# Side-chain preferences of a nanobody against a Bacillus cereus group PPC domain-containing protein

Target sequence: MRGSLLGDDSLDVYKFTVAEPRNLHIAVQNENKIGMTWVLHHESDLQQYVAYGKEQGDSIIESYQAKPGTYYLYVYKYTNQNGTYQLSIN

Starting nanobody (VHH) sequence: EVQLVESGGGLVQPGGSLTLSCAASGFTISTYWMAWYRQAPGKKRELVAYIFLDGFTNYMKSVKGRFTISRDNAKNSVYLQMNSLRAEDTAVYYCAAARFYDRREYWGQGTLVTVSS

Predicted complex (target, then binder):
Amino acid sequence: MRGSLLGDDSLDVYKFTVAEPRNLHIAVQNENKIGMTWVLHHESDLQQYVAYGKEQGDSIIESYQAKPGTYYLYVYKYTNQNGTYQLSIN
Amino acid sequence: EVQLVESGGGLVQPGGSLTLSCAASGFTISTYWMAWYRQAPGKKRELVAYIFLDGFTNYMKSVKGRFTISRDNAKNSVYLQMNSLRAEDTAVYYCAAARFYDRREYWGQGTLVTVSS
Repeated sequence: MRGSLLGDDSLDVYKFTVAEPRNLHIAVQNENKIGMTWVLHHESDLQQYVAYGKEQGDSIIESYQAKPGTYYLYVYKYTNQNGTYQLSIN
Repeated sequence: EVQLVESGGGLVQPGGSLTLSCAASGFTISTYWMAWYRQAPGKKRELVAYIFLDGFTNYMKSVKGRFTISRDNAKNSVYLQMNSLRAEDTAVYYCAAARFYDRREYWGQGTLVTVSS
């Protein structure tokens, strides 16, 4: 899944559902080496992240043991650079 | 009223150390991504370091190994320990807070750090 963070658009939001408990592998590939990260929220507490991406070179990745429910993934640039990325949720 | 107030800036010689503090009021930092930015005269503002809610940190390349960001949620404060300071570290340093899901963003007014012999 491909996204972009351009100009004043500093945040992309993705919504998905987990039906059964499982381990999620979330990766964002930083295609333009911009300052970016991601955070994951479960619907039960929108004030606390349940996971967030850790930078490893051009990859921003983490695994999370997910309980069932609806999740919101926020992909955010924290610099004024523009770029594209590839998102995978496996 | 929401405020972030930086302190601890000043004049220091190359190789010296400073600790910057950022005190938050009007909100609690415990749910916020926190960061230090800096802006040198005539230059764009740049990220220096950030820290997530659970203490995970990242740094710009030129300060890695010399600067340490930390947070103390009980004191509602964020710190930047700056060691081995160089002339190119001279800038106004800003504390920033972001919460991504509701797009809240707060900035301090800045504290000046001057590194000069």

The target is a PPC domain-containing protein from the Bacillus cereus group, and the sequence may represent one domain of it. Residues are numbered sequentially along each chain, not by an antibody scheme. Every structure and every effect on binding described here comes from computation rather than experiment.

The site is rich in tyrosine. The target's strands contribute L11, T37, V39, Y52, K54, E55, Y74 and Y76, and its loops add L46, Q47, Q48, Y49 and Y78. In the starting design, the binder's CDR2 lies against target Y49, Y52 and E55, while CDR3 covers a patch that includes target L11, L46, Y74 and Y76. Binder W33, Y37, L47 and Y50 gather around target Y78. Each mutant is made from the best design so far, called the incumbent, and is ranked against it.

## CDR2 beside target K54 and E55

Changing N to D at binder position 58 is predicted to be strongly damaging. The asparagine forms a hydrogen bond with target E55, whereas the mutant cannot be placed reliably on the target. Aspartate has nearly the same shape, but it lacks the amide's donor hydrogens and would probably repel the glutamate. The starting design remains the incumbent.

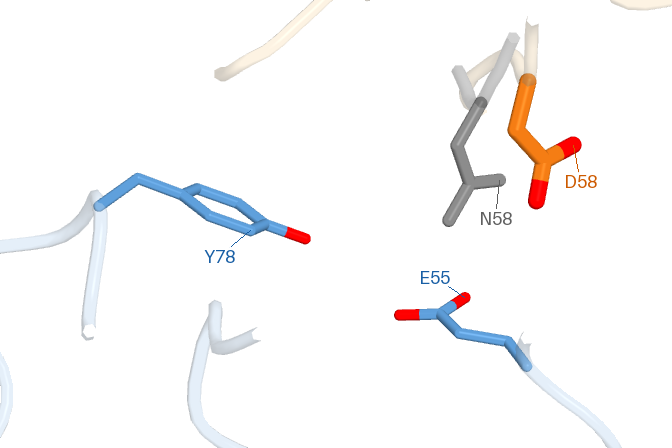
The change of N to D at position 58 is shown with target E55 and Y78, with the old side chain in gray, the new one in orange and target residues in blue. Only one of the repeated predictions is pictured each time, with dashes for its possible hydrogen bonds; a bond that most other predictions lack is treated as absent in the text.

The mutant with F to Y at position 56 is predicted to be advantageous. Both rings rest against target Y52 and K54, but the tyrosine also makes a hydrogen bond to the backbone of target E55. Elsewhere, binder F100 gains contact with target Y74, and binder Y101 loses contact with target H41. The benefit may come from keeping the aromatic surface while adding a hydroxyl near polar groups. This mutant becomes the incumbent.

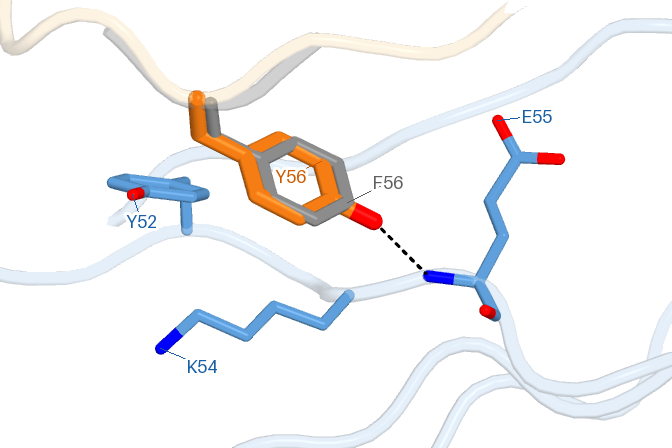
The change of F to Y at position 56 is shown with target Y52, K54 and E55.

With binder Y56 in place, N to D at position 58 is again predicted to be severely damaging. The incumbent's asparagine still bonds to target E55, and the mutant yields no dependable model of the complex. The same result in both backgrounds supports the inference that this glutamate needs a donor opposite it, not another acid.

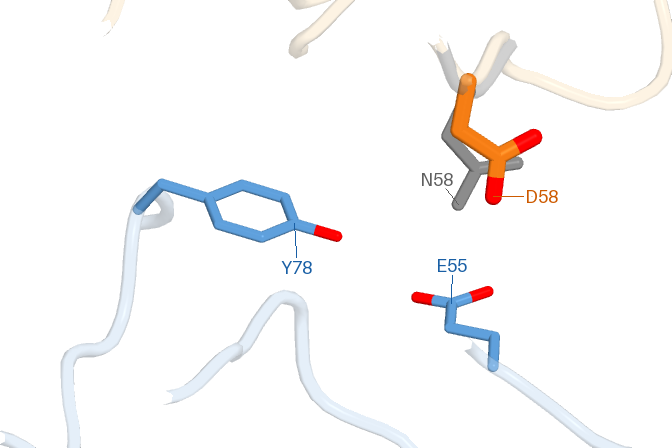
The change of N to D at position 58, in the Y56 background, is shown with target E55 and Y78.

## CDR2 around target Y49 and Y52

At binder position 52, F to L is predicted to be highly damaging. The phenylalanine spans target T37, V39, Y49 and Y52, and with leucine no binding arrangement is modelled with confidence. Leucine is also hydrophobic, so the loss suggests that the size and flat face of the ring matter. The incumbent keeps F52.

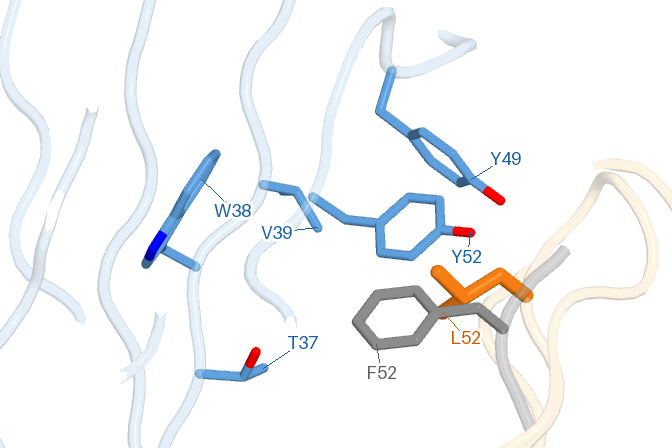
The change of F to L at position 52 is shown with target T37, W38, V39, Y49 and Y52.

A strongly damaging effect is predicted for D to Y at position 54. In the incumbent, this aspartate lies against target Y52 and hydrogen-bonds to it, and it also makes a backbone hydrogen bond to target Y49. The mutant has no reliable placement. A compact carboxylate is a good acceptor for a tyrosine hydroxyl, and a bulky neutral ring probably cannot reproduce that geometry.

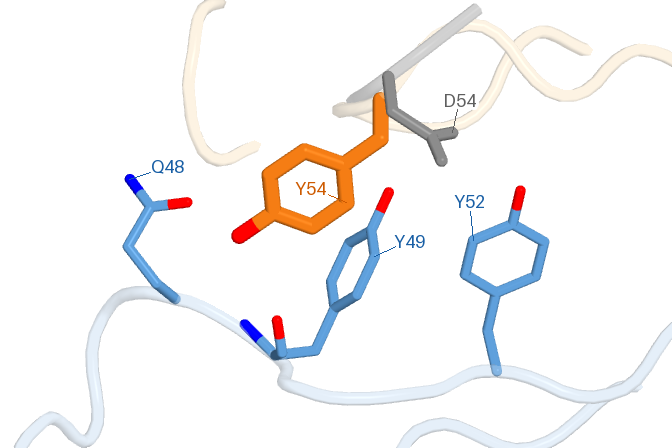
The mutant with D to Y at position 54 is laid onto the earlier design's pose, beside target Q48, Y49 and Y52.

Changing L to S at position 53 is predicted to be advantageous. The leucine touches target Y49 and makes a backbone hydrogen bond to it. Serine preserves both interactions and adds a side-chain hydrogen bond to the same residue, which suggests that a small polar group is more useful here than hydrophobic bulk. The new incumbent carries S53 together with Y56.

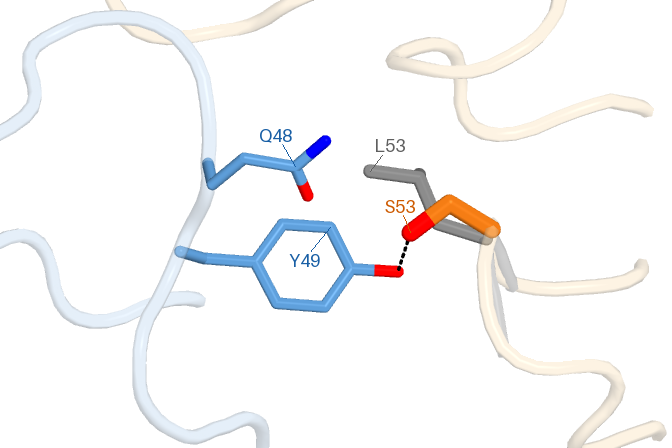
The change of L to S at position 53 is shown with target Q48 and Y49.

The change of D to M at position 54 is predicted to be severely damaging. Methionine gives up the aspartate's hydrogen bond and contact with target Y52, and settles against target Q48 and Y49, with a backbone hydrogen bond to the latter. Binder W33, S53 and F100 also lose their packing with target Y76, Y49 and T37, respectively. These scattered losses suggest that the aspartate helps to seat the whole binder, and it is retained.

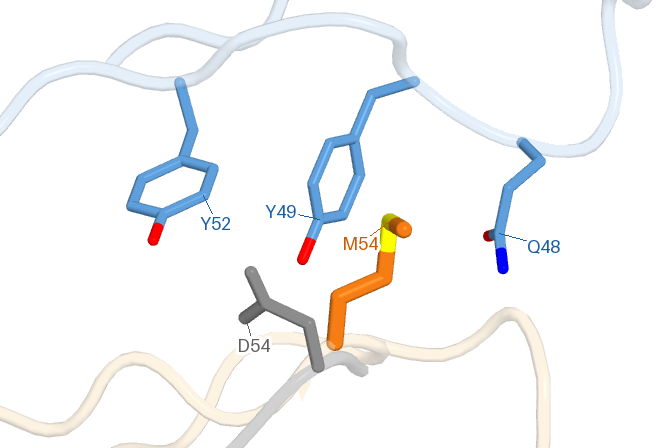
The change of D to M at position 54 is shown with target Q48, Y49 and Y52.

## Along CDR2, from position 52 to position 57

At position 57, T to A is predicted to be advantageous. Neither residue makes a persistent contact with the target. In the mutant, binder T31 in CDR1 comes against target Q48, while binder S53 loses its packing with target Y49. A small adjustment of the loop is possible, but the contacts do not explain the gain. A57 joins S53 and Y56 in the incumbent.

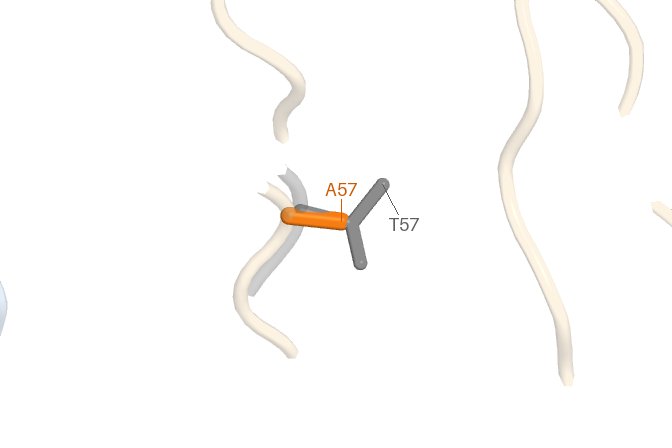
The change of T to A at position 57 is shown, with no target residue close enough to be drawn.

The mutant carrying D to W at position 54 is predicted to be strongly damaging. The incumbent's aspartate still touches and hydrogen-bonds to target Y52, whereas tryptophan gives no trustworthy complex. The indole is much larger and has no comparable acceptor, so either crowding or the missing bond could be responsible.

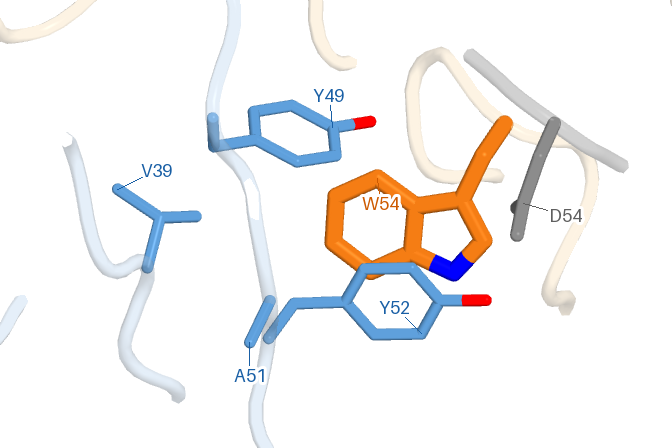
The mutant with D to W at position 54 is laid onto the earlier design's pose, beside target V39, Y49, A51 and Y52.

Repeated in the present incumbent, F to L at position 52 is still predicted to be highly damaging. This time the complex can be interpreted: leucine reaches target Y49 and Y52 but not T37 and V39, which the phenylalanine also covers. Binder Y50 loses its hydrogen bond and packing with target E55, and binder T31 leaves target Q48. A new hydrogen bond from binder Y101 to target Q47 does not compensate. The ring appears to be needed to reach from the target's tyrosines across to the strand bearing T37 and V39.

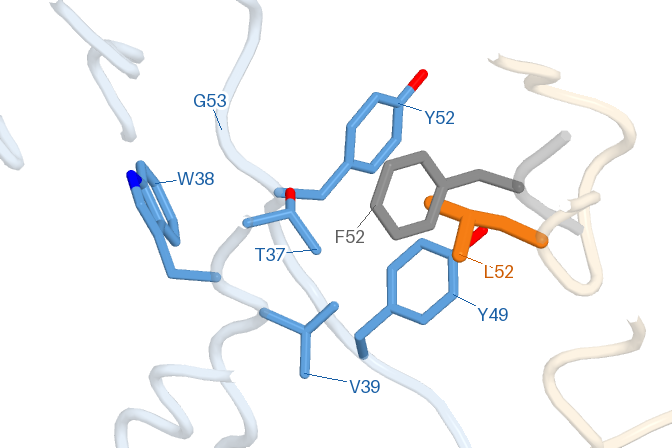
The change of F to L at position 52 is shown with target T37, W38, V39, Y49, Y52 and G53.

For S to D at position 53, the predicted effect is severely damaging. Aspartate keeps the serine's backbone and side-chain hydrogen bonding to target Y49, lies against that residue and bonds to target Q48 as well. However, binder T31 loses target Q48, and binder Y50 no longer rests against target E55. The local contacts alone would suggest a gain, so the cost may lie in partly burying a charge next to the binder's own D54. Serine stays.

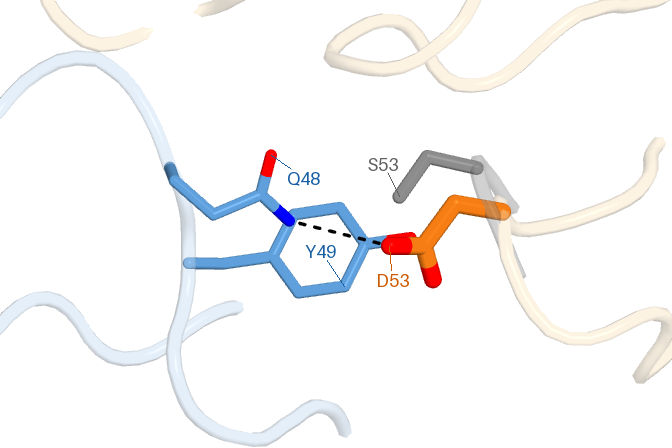
The change of S to D at position 53 is shown with target Q48 and Y49.

Changing Y to H at position 56 is predicted to be strongly damaging. In this incumbent the tyrosine contacts target Y52 and K54, although its earlier bond to the target E55 backbone is no longer seen. Histidine keeps only the Y52 contact, and target E55 loses both its packing with binder Y50 and its hydrogen bond with binder N58. Since phenylalanine and tyrosine both reach target K54, the smaller, more polar ring probably offers too little surface to hold this edge of the interface.

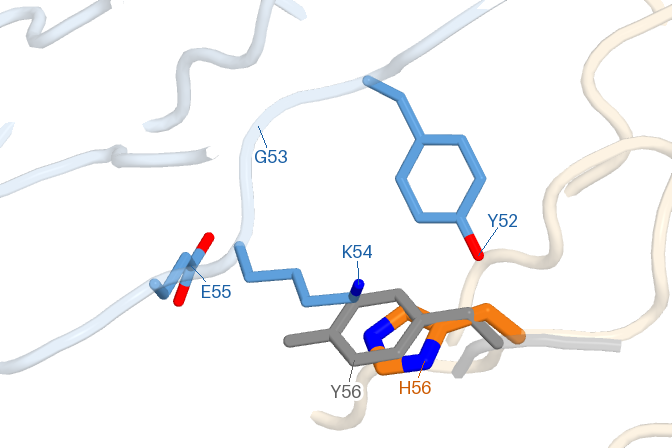
The change of Y to H at position 56 is shown with target Y52, G53, K54 and E55.

## CDR3 and CDR2 on the target loop from L46 to Y49

In CDR3, Y to M at position 101 is predicted to be damaging. The tyrosine lies against target L46, Q47 and Y74. Methionine retains L46 and Y74 but exchanges Q47 for target H41, and the neighbouring binder F100 loses contact with target L11 and Y74. A flexible hydrophobic chain seems to be only a partial substitute for the ring, and the incumbent is unchanged.

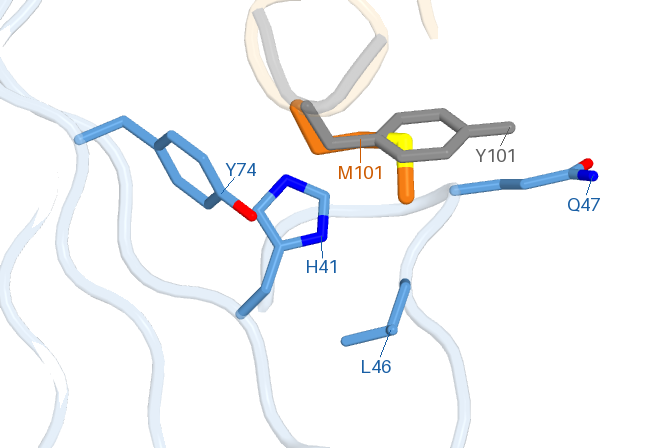
The change of Y to M at position 101 is shown with target H41, L46, Q47 and Y74.

In CDR2, a damaging effect is predicted for S to P at position 53. Proline touches target Y49 but forms none of the serine's hydrogen bonds to it, and binder T31 loses contact with target Q48. Proline has neither a backbone NH nor a hydroxyl, which plausibly accounts for the loss. The penalty is nevertheless smaller than for aspartate, so hydrogen bonding alone does not order the residues at this position.

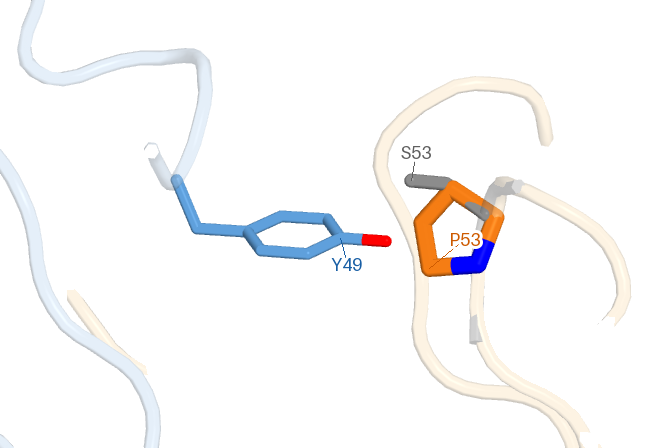
The change of S to P at position 53 is shown with target Y49.

The mutant with Y to G at position 101 is predicted to be highly damaging. Where tyrosine sits against target L46, Q47 and Y74, glycine only grazes target H41, L46 and Y74. Binder R99 gains contact with target Q47, but binder Y50, F52 and F100 lose their packing with target E55, T37 and L11, respectively. The order of tyrosine, then methionine, then glycine suggests that filling this space also steadies other parts of the interface.

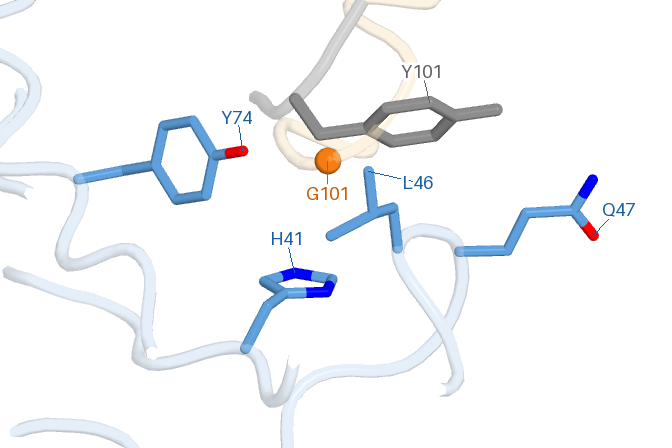
The change of Y to G at position 101 is shown with target H41, L46, Q47 and Y74.

## CDR2 against target V39 and Y52

Changing F to K at binder position 52 is predicted to be severely damaging. The phenylalanine's contacts with target T37, V39, Y49 and Y52 give way to a complex too uncertain to interpret. Lysine would remove the ring and bring a charge into largely nonpolar surroundings, and both are likely to be unfavorable.

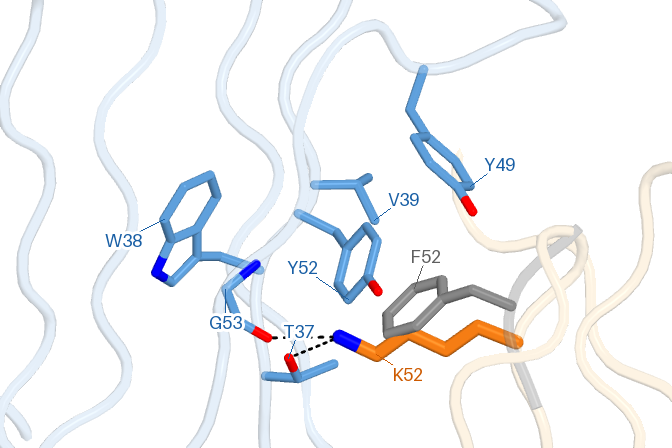
The change of F to K at position 52 is shown with target T37, W38, V39, Y49, Y52 and G53.

At binder position 54, D to V is predicted to be strongly damaging. Valine cannot form the aspartate's side-chain hydrogen bond to target Y52, and the mutant finds no well-defined position on the target. Because valine is close to aspartate in size, bulk alone is unlikely to explain the losses at this position. The missing carboxylate is what they share.

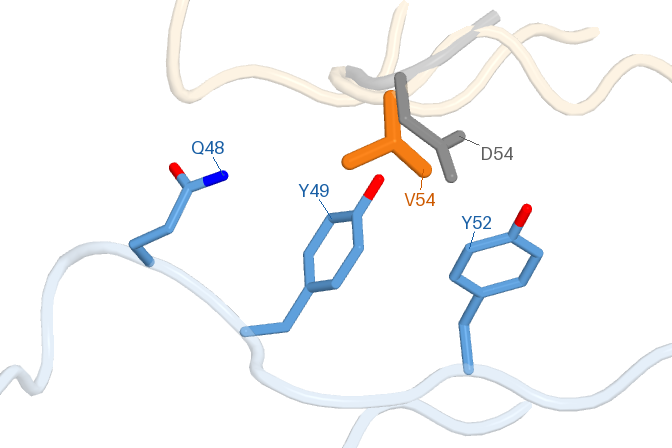
The change of D to V at position 54 is shown with target Q48, Y49 and Y52.

A highly damaging effect is predicted for F to V at binder position 52. No credible arrangement replaces the one in which phenylalanine covers target T37, V39, Y49 and Y52. Valine is shorter than leucine, which already fails to span this patch, so insufficient reach is the likely cause. The incumbent stands.

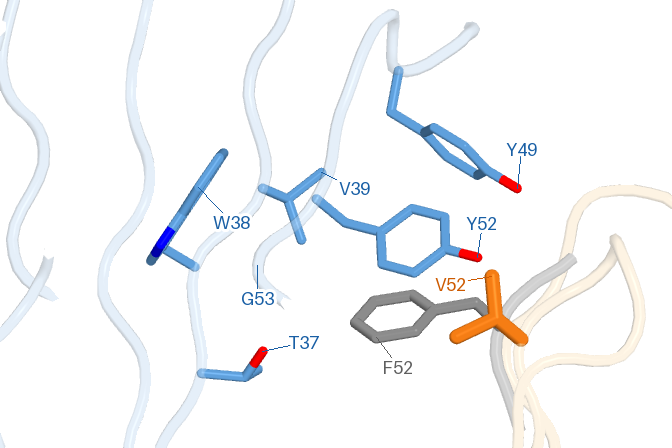
The change of F to V at position 52 is shown with target T37, W38, V39, Y49, Y52 and G53.

## The interface as a whole

The best design of the series carries L to S at position 53, F to Y at position 56 and T to A at position 57. Together these changes are predicted to be strongly advantageous relative to the start, and the interface is modelled with confidence.

Final nanobody sequence: EVQLVESGGGLVQPGGSLTLSCAASGFTISTYWMAWYRQAPGKKRELVAYIFSDGYANYMKSVKGRFTISRDNAKNSVYLQMNSLRAEDTAVYYCAAARFYDRREYWGQGTLVTVSS

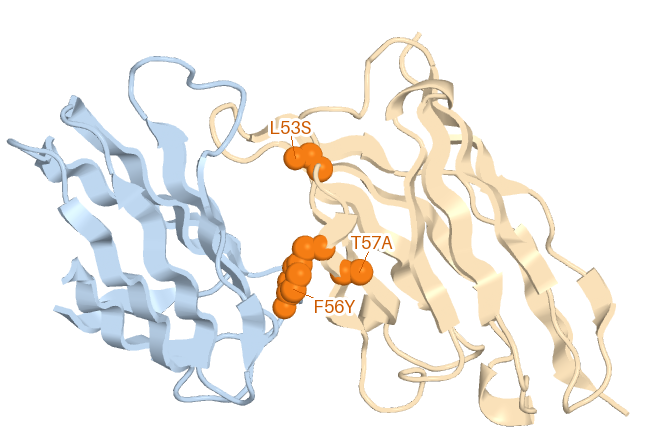
The whole final complex is shown with the target in pale blue, the binder in pale orange and the side chains that differ from the start as orange spheres.

The predictions favor a binder that meets this target with aromatic rings and closely matched polar groups. The rings are F52, spanning target T37, V39, Y49 and Y52; Y56, against target Y52 and K54; and Y101, against target L46, Q47 and Y74. The polar partners are a small, neutral S53 for target Y49, the carboxylate of D54 for target Y52, and the amide of N58 for target E55. Alanine is preferred to threonine at binder position 57, for reasons that remain unclear. Binder T31, W33, Y37, L47, Y50, F100 and R103 complete the modelled interface, but their preferences are untested.

The predictions disfavor aliphatic or charged replacements for the ring at binder position 52, histidine at 56, and the loss of the ring at 101. They also disfavor aspartate at 53 or 58, proline at 53, and hydrophobic or aromatic residues at 54. Acidic side chains therefore call for particular care, since the aspartate favored opposite target Y52 is predicted to be strongly damaging just one position earlier in the loop.